The starting design is a 69-residue minibinder that rests one strand and one helix against its target, a putative pterin-4-alpha-carbinolamine dehydratase from Cyanophyceae.

Target sequence: MSELLSEASIKEKISSLTDWDKIGTSLRRTKKLENFVEAIAFVNKLVEPAEVANHHPDISISYNKVTINLTTHDAGGLTQKDFDLAKVISQIE

Starting binder sequence: MRIVEIREESPDRYVAVFEDGSRLIFERRGGNIEVAFEPPPDAPDDEELRRRKYLRYAAKAQEVARRFA

A model of the two together, with the target as the first chain:
């Protein structure tokens, strides 16, 4: 069962998570690739981590930019699942 | 799931149609390229399934991306 994280926990977890911003009740990262083909290739690399975690981000693709939003919709905000997946995604080139 | 048709509706709009009737829409707007996902018209209203399919189907669109870019 995923529990909403406290504000104190969120602040602590964000401090160790680079390239992600807290936007409302979500984590957001935008990765800029060389071009559109590389943006799609990056999206392909997100499939396995999302499947393994059974947690799928909202994705937006705008030419060479991929925006990733993570939140736990059933909990109405951020849970450990969001931070675990964000950490994994941060390691994908 | 595989793409069964790539439809060039204009030089600025390609549609990849999948076996289940879902579509990925590639569109140029003001110098940008946007990618949208449309489930089949009779698909259930299930946002988690929609997020899962968007990710899976966008990942399969490499060849369309090369043609559109």
């Amino acid at each position: 069962m995923s529990e909403l994280l406290s504000e104190a926990s969120i602040k602590e977890k964000i401090s160790s998570l680079t390239d992600w911003d807290k936007i409302g009740t979500s984590l957001r990262r935008t990765k800029k690739l060389e071009n559109f083909v590389e943006a799609i290739a990056f999206v392909n690399k997100l499939v396995e981590p999302a499947e393994v975690a059974n947690h799928h981000p909202d994705i937006s693709i705008s030419y060479n930019k991929v925006t990733i939003n993570l939140t736990t919709h059933d909990a109405g905000g951020l849970t450990q699942k969001d931070f675990d997946l964000a950490k994994v995604i941060s390691q994908i080139e | 799931m595989r793409i069964v048709e790539i439809r060039e509706e204009s030089p600025d709009r390609y549609v990849a149609v999948f076996e289940d009737g879902s579509r990925l829409i590639f569109e140029r707007r003001g110098g940008n390229i946007e990618v949208a996902f449309e489930p089949p018209p009779d698909a259930p209203d299930d946002e988690e399934l929609r997020r899962r399919k968007y990710l899976r189907y966008a990942a399969k669109a490499q060849e369309v991306a090369r043609r559109f870019a």

On the binder's fourth strand, Ile33 and Val35 form backbone hydrogen bonds with target Tyr63 and Ile61, while their side chains join binder Phe26 around target Phe36. The early part of the binder's helix meets target His56, Asp58 and His73, and the rest follows a largely hydrophobic target helix, past Val47 and Ile40 to Val37. All structures and binding effects here are predicted by a model, and none is an experimental result.

## E34Q

What happens when E34Q removes a negative charge from the binder's fourth strand? The candidate scores about level with the starting design, which remains the baseline, the best design so far. Binder Glu34 lies against target Ser62 and hydrogen-bonds to it, and Gln34 does the same. A serine hydroxyl can pair with an amide as well as a carboxylate, so the charge appears unnecessary.

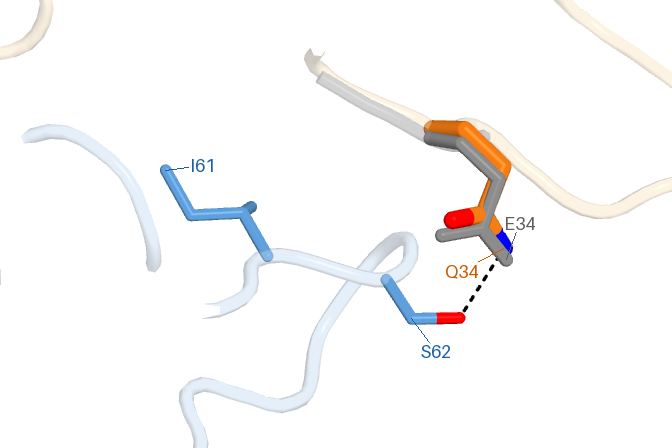
E34Q near target Ile61 and Ser62, with the old side chain in gray, the new one in orange and target residues in blue. These views use one predicted model apiece and draw its polar contacts as dashes; a bond that most other predictions lack is treated as absent in the text.

## E34A

And if E34A cuts the same side chain back to a methyl group? Predicted binding is again essentially unchanged, and the baseline stays. Ala34 loses target Ser62 and only grazes Ile61. Meanwhile, binder Asn32 hydrogen-bonds to target Ser62 and the Tyr63 backbone, and binder Arg50 forms a salt bridge with target Asp58, which may make up the difference.

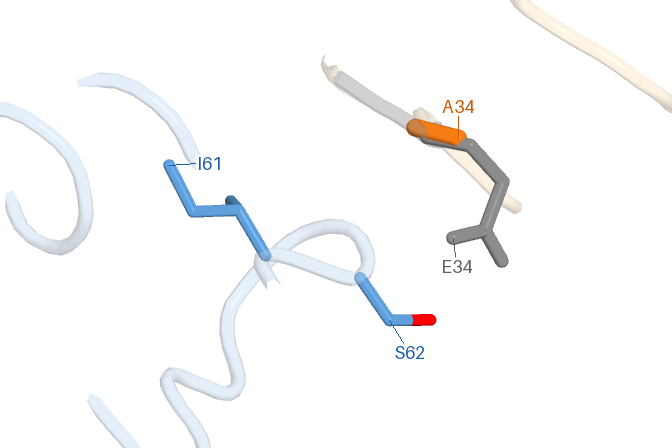
E34A beside target Ile61 and Ser62.

## F26M/L55D

How does F26M/L55D fare, changing both the third strand and the helix? It scores far below the baseline and is dropped. Originally, binder Phe26 touches target Phe36, and binder Leu55 covers target Leu46 and Val47. The candidate cannot be placed reliably, so its contacts are unknown. Burying a charged aspartate against hydrocarbon is a likely cost, though losing the aromatic ring may also matter.

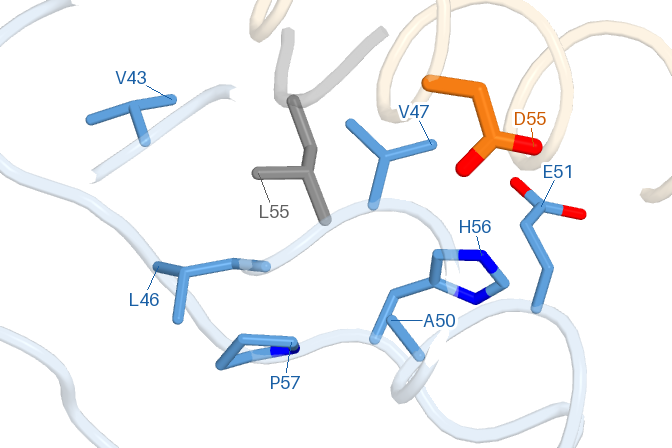
L55D laid onto the baseline's pose, near target Leu46, Val47 and Glu51.

## E9D/L55R

What about E9D/L55R, which puts the opposite charge at position 55? This candidate also underperforms badly in silico and is set aside. It has no dependable bound arrangement. Binder Glu9, on the first strand, makes no lasting contact in the baseline, so suspicion falls on Arg55, whose charged tip seems a poor match for target Leu46 and Val47.

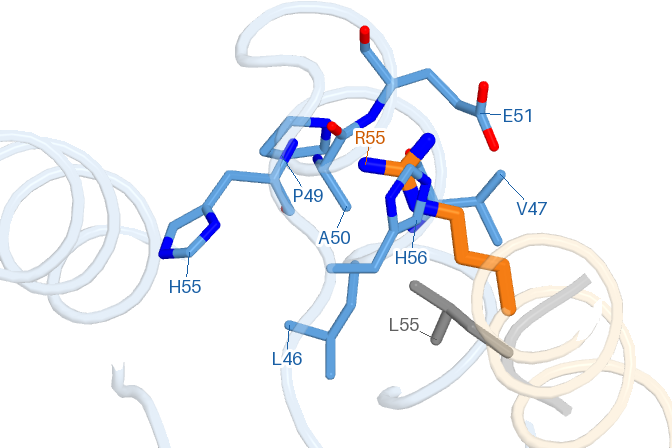
L55R laid onto the baseline's pose, near target Leu46, Val47, Ala50 and Glu51.

## R52L

What does trading a charged helix residue for a hydrophobic one, R52L, do? The candidate is predicted to bind worse, so arginine stays. Binder Arg52 leans on target His56, whereas with Leu52 the binder's placement becomes uncertain. Arginine's reach and polarity may suit this polar target loop better than a short, branched hydrocarbon does.

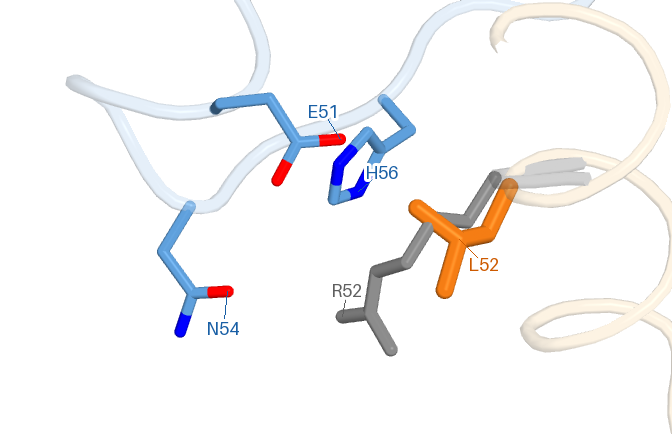
R52L with target Glu51, Asn54 and His56.

## A69D

Does A69D, at the binder's C-terminus, make a difference? It scores much the same as the baseline and is not kept. Ala69 only brushes target Phe36 and Val37, while Asp69 settles against Val37. That target valine also gains binder Ala65 as a neighbor but loses binder Arg66, so the packing seems mostly redistributed.

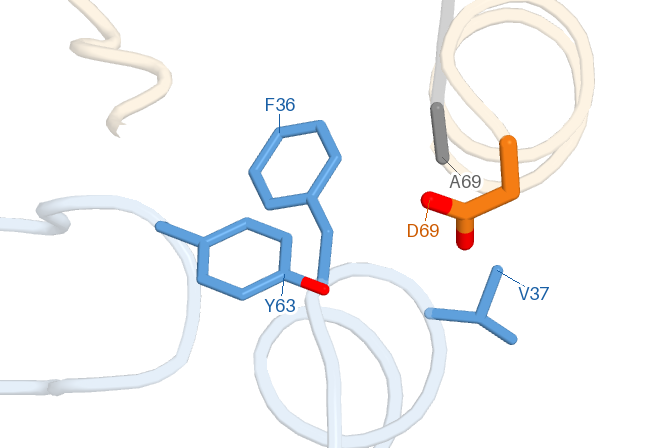
A69D near target Phe36, Val37 and Tyr63.

## A59G

What follows when A59G removes a methyl group from the middle of the helix? The candidate outperforms the baseline in silico and takes its place. Ala59 presses on target Asn44, whereas Gly59 only skims Ile40, Val43 and Asn44, and binder Leu55 now reaches target Ile59. Glycine usually costs helix stability, but here the extra room may let neighboring side chains seat more closely.

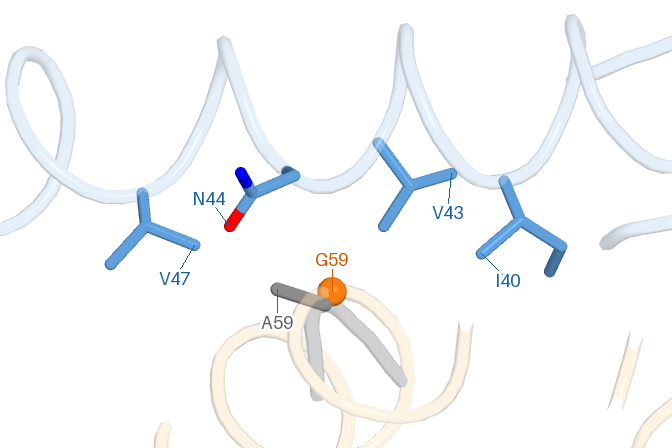
A59G opposite target Ile40, Val43, Asn44 and Val47.

## A58L

With Gly59 in place, how does A58L fare next door? It scores above the baseline and is carried forward. Ala58 scarcely reaches target Ile40, Val43 and Ile61, but Leu58 nestles against Val43 and Ile61, plausibly filling hydrophobic space that alanine leaves empty. Binder Asn32 and Gln62 also pick up hydrogen bonds to the target backbone, although binder Leu55 slips off target Ile59.

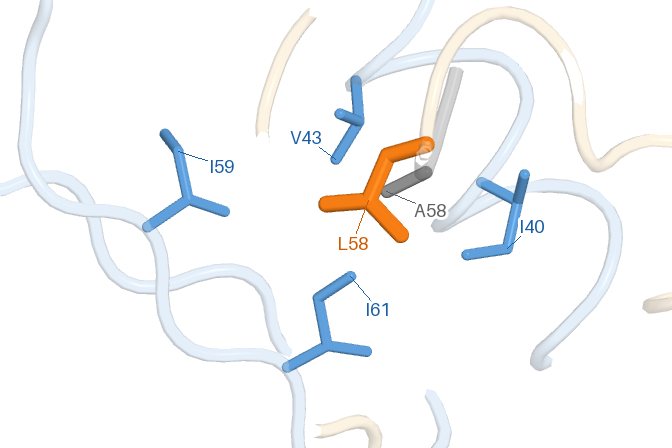
A58L among target Ile40, Val43, Ile59 and Ile61.

## N32D/A69Q

What comes of N32D/A69Q, on the fourth strand and at the C-terminus? The pair is predicted to bind better and becomes the baseline. Asp32 keeps the hydrogen bonds that Asn32 makes to target Ser62 and the Tyr63 backbone, and adds packing against Ser62. Gln69 extends well beyond alanine's light touch, lying along target Asn35, Phe36 and Val37 and hydrogen-bonding to the backbone of Phe36 and Val37.

Glutamine is longer than the aspartate tried earlier and can donate hydrogen bonds as well as accept them, which may suit this start of a target helix. Neither replacement is tested alone, however, so the gain belongs to the pair.

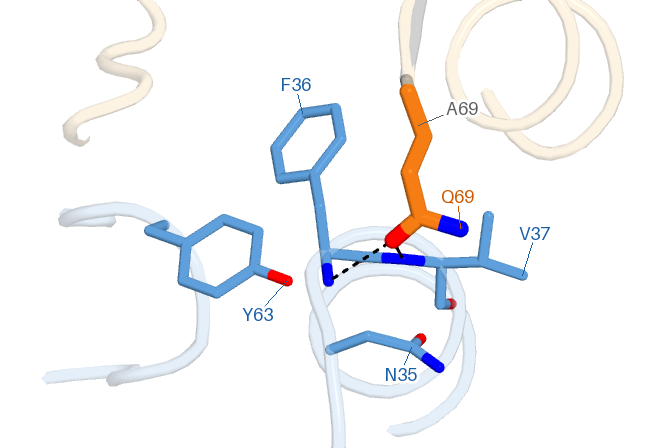
A69Q beside target Asn35, Phe36 and Val37.

## A43V/G59E

How does the design respond to A43V/G59E, which enlarges a loop residue and a helix residue? It scores far below the baseline and is discarded. Binder position 43 has no stable contact before or after. Glu59, unlike the lightly touching glycine, presses on target Asn44 and Val47 and makes a backbone hydrogen bond with Asn44. Yet binder Leu55 loses target Leu46, Val47 and Pro57. Glutamate probably props the helix away, gaining its own contacts at the expense of more valuable ones.

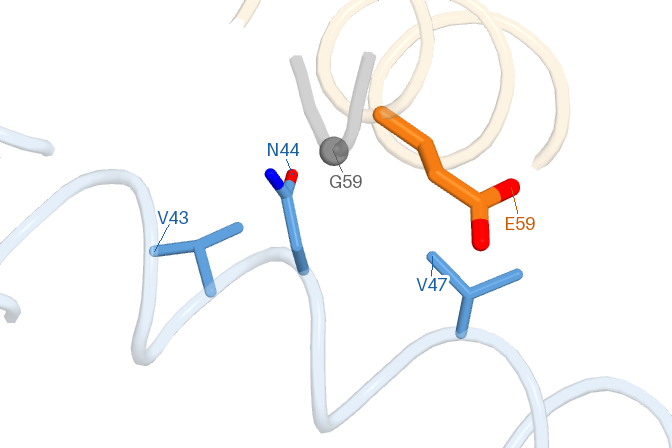
G59E facing target Val43, Asn44 and Val47.

## F26Y/R51Y

What if F26Y/R51Y brings tyrosine into both the third strand and the helix? Predicted binding is much worse, and the baseline holds. There, binder Phe26 meets target Phe36, while binder Arg51 lies against target Asp58 and His73 and hydrogen-bonds to the histidine. The candidate yields no trustworthy complex. Losing a positive charge near the aspartate could hurt, as could adding a hydroxyl to a hydrophobic cluster, and these effects cannot be separated.

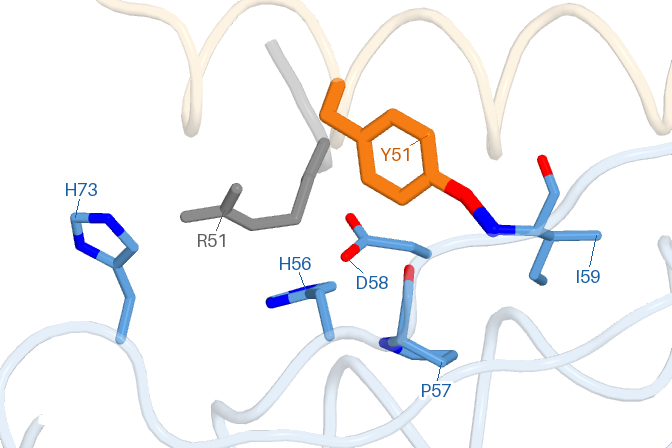
R51Y near target His56, Asp58 and His73.

## R52K/L55Q

Where does R52K/L55Q land, given that it preserves the helix's charge? It underperforms by a wide margin in silico and is left behind. In the baseline, binder Arg52 touches target His56, and binder Leu55 sits among target Leu46, Val47, Pro57 and Ile59. How the candidate sits is unclear. Even a neutral polar group may be unwelcome in that pocket, but R52L already shows that position 52 is sensitive, so lysine could share the blame.

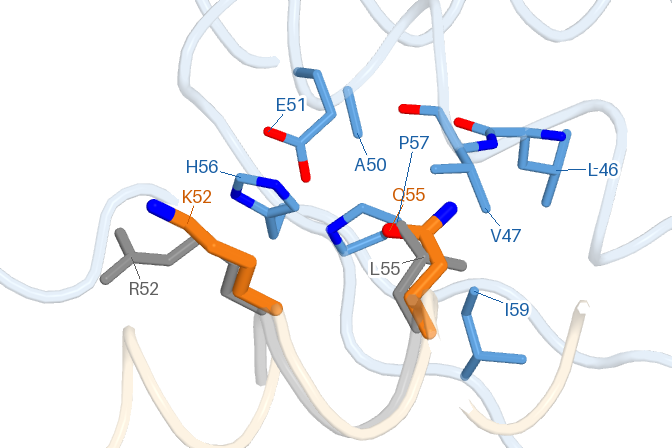
R52K/L55Q with target Leu46, Val47, His56, Pro57 and Ile59.

## V35R

What is the effect of V35R on the fourth strand? The candidate is predicted to bind far worse, and valine is retained. Binder Val35 fits against target Phe36 and Ile61, where the strands pair. With arginine, no convincing placement emerges. A long, charged side chain probably finds neither room nor enough water in this hydrophobic spot.

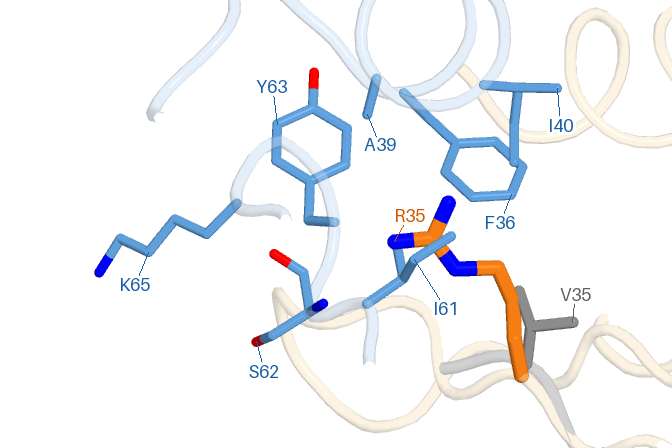
V35R laid onto the baseline's pose, among target Phe36, Ile40, Ile61 and Tyr63.

## L55F/F68Y

How do the aromatic replacements L55F/F68Y play out on the helix? Together they score far below the baseline, and neither is kept. Phe55 retains leucine's partners and adds target Val43, Ala50 and His56, while Tyr68 rests on target Phe36, which Phe68 only grazes. Elsewhere, binder Val35, Arg51 and Arg66 lose their packing against target Ile61, Asp58 and Val37, respectively. The added bulk may shift the whole binder, so richer local contacts need not mean a better fit.

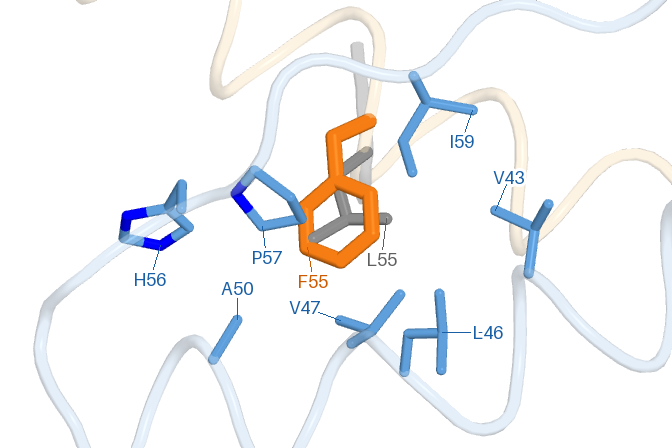
L55F surrounded by target Val43, Leu46, Val47, Ala50, His56, Pro57 and Ile59.

## R29S/Y54H

What happens with R29S/Y54H, which shrinks side chains on the third strand and the helix? It outperforms the baseline in silico, and both replacements are adopted. Binder position 29 makes no consistent contact in either form, and His54, like Tyr54, only brushes target Ile59. Binder Leu58 trades target Ile40 for Ile59, and binder Val35 loses its packing against target Ile61. These contacts do not explain the gain.

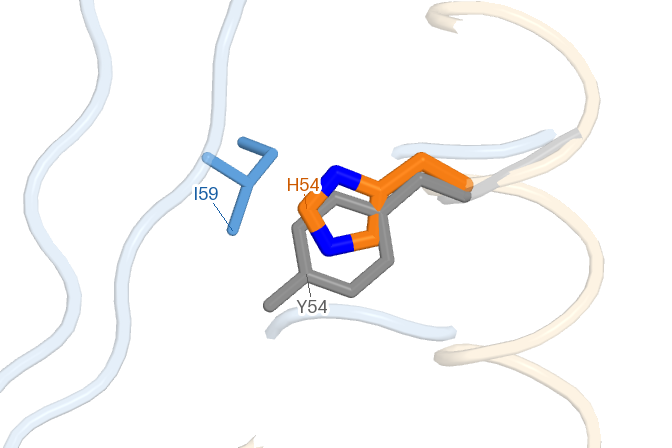
Y54H beside target Ile59.

## R51P

How does the early part of the helix take R51P? The candidate scores far below the baseline, so Arg51 remains. Pro51 touches target His56 and Asp58 but gives up arginine's packing and hydrogen bond with His73, and binder Leu55 loses target Ile59. New hydrogen bonds from binder Gln62 do not appear to compensate. The lost histidine contact is a plausible cause, and proline, which lacks a backbone NH, may also distort the helix.

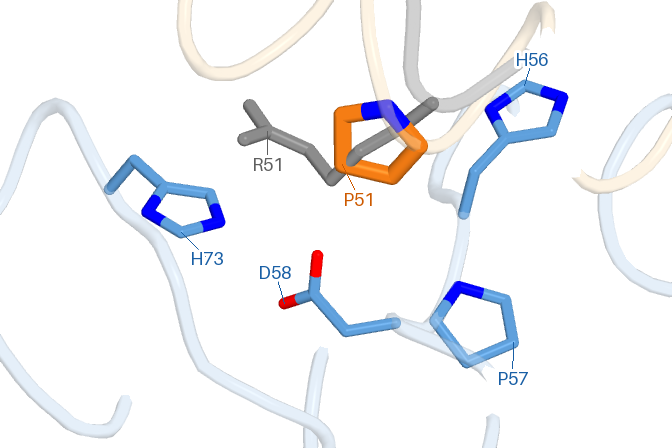
R51P with target His56, Pro57, Asp58 and His73.

## The resulting design

The best design overall carries R29S/N32D/Y54H/A58L/A59G/A69Q. It is predicted to bind far better than the starting design, with a confidently modelled interface.

Final binder sequence: MRIVEIREESPDRYVAVFEDGSRLIFERSGGDIEVAFEPPPDAPDDEELRRRKHLRYLGKAQEVARRFQ

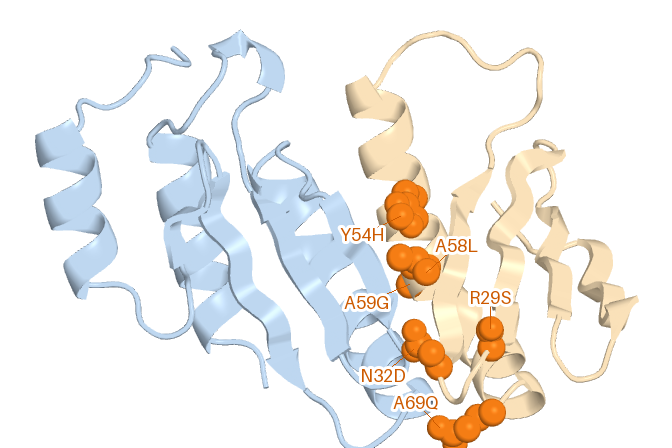
The whole final complex, with the target in pale blue, the binder in pale orange and side chains that differ from the start as orange spheres.

Against this target, the predictions favor a binder that pairs a strand with target Ile61 to Tyr63 and surrounds target Phe36 with hydrophobic side chains, here Phe26, Ile33, Val35 and Ala65. On the binder's helix, they favor leucine at 55 for the target pocket of Leu46, Val47, Pro57 and Ile59, leucine at 58 for target Val43 and Ile61, and glycine at 59, where space seems tight.

Around that core, they favor polar side chains: binder Arg51 at target Asp58 and His73, and binder Arg52 at target His56. Binder Asp32 and Gln69, favored as a pair, hydrogen-bond to the target backbone. Binder Arg56 forms a salt bridge with target Glu51, though its value is untested, and binder position 34 tolerates both glutamine and alanine.

The predictions argue against arginine at binder position 35, proline at 51 and leucine at 52. They also suggest avoiding charged, polar or bulkier residues at 55 and a large side chain at 59, although that evidence comes from paired replacements.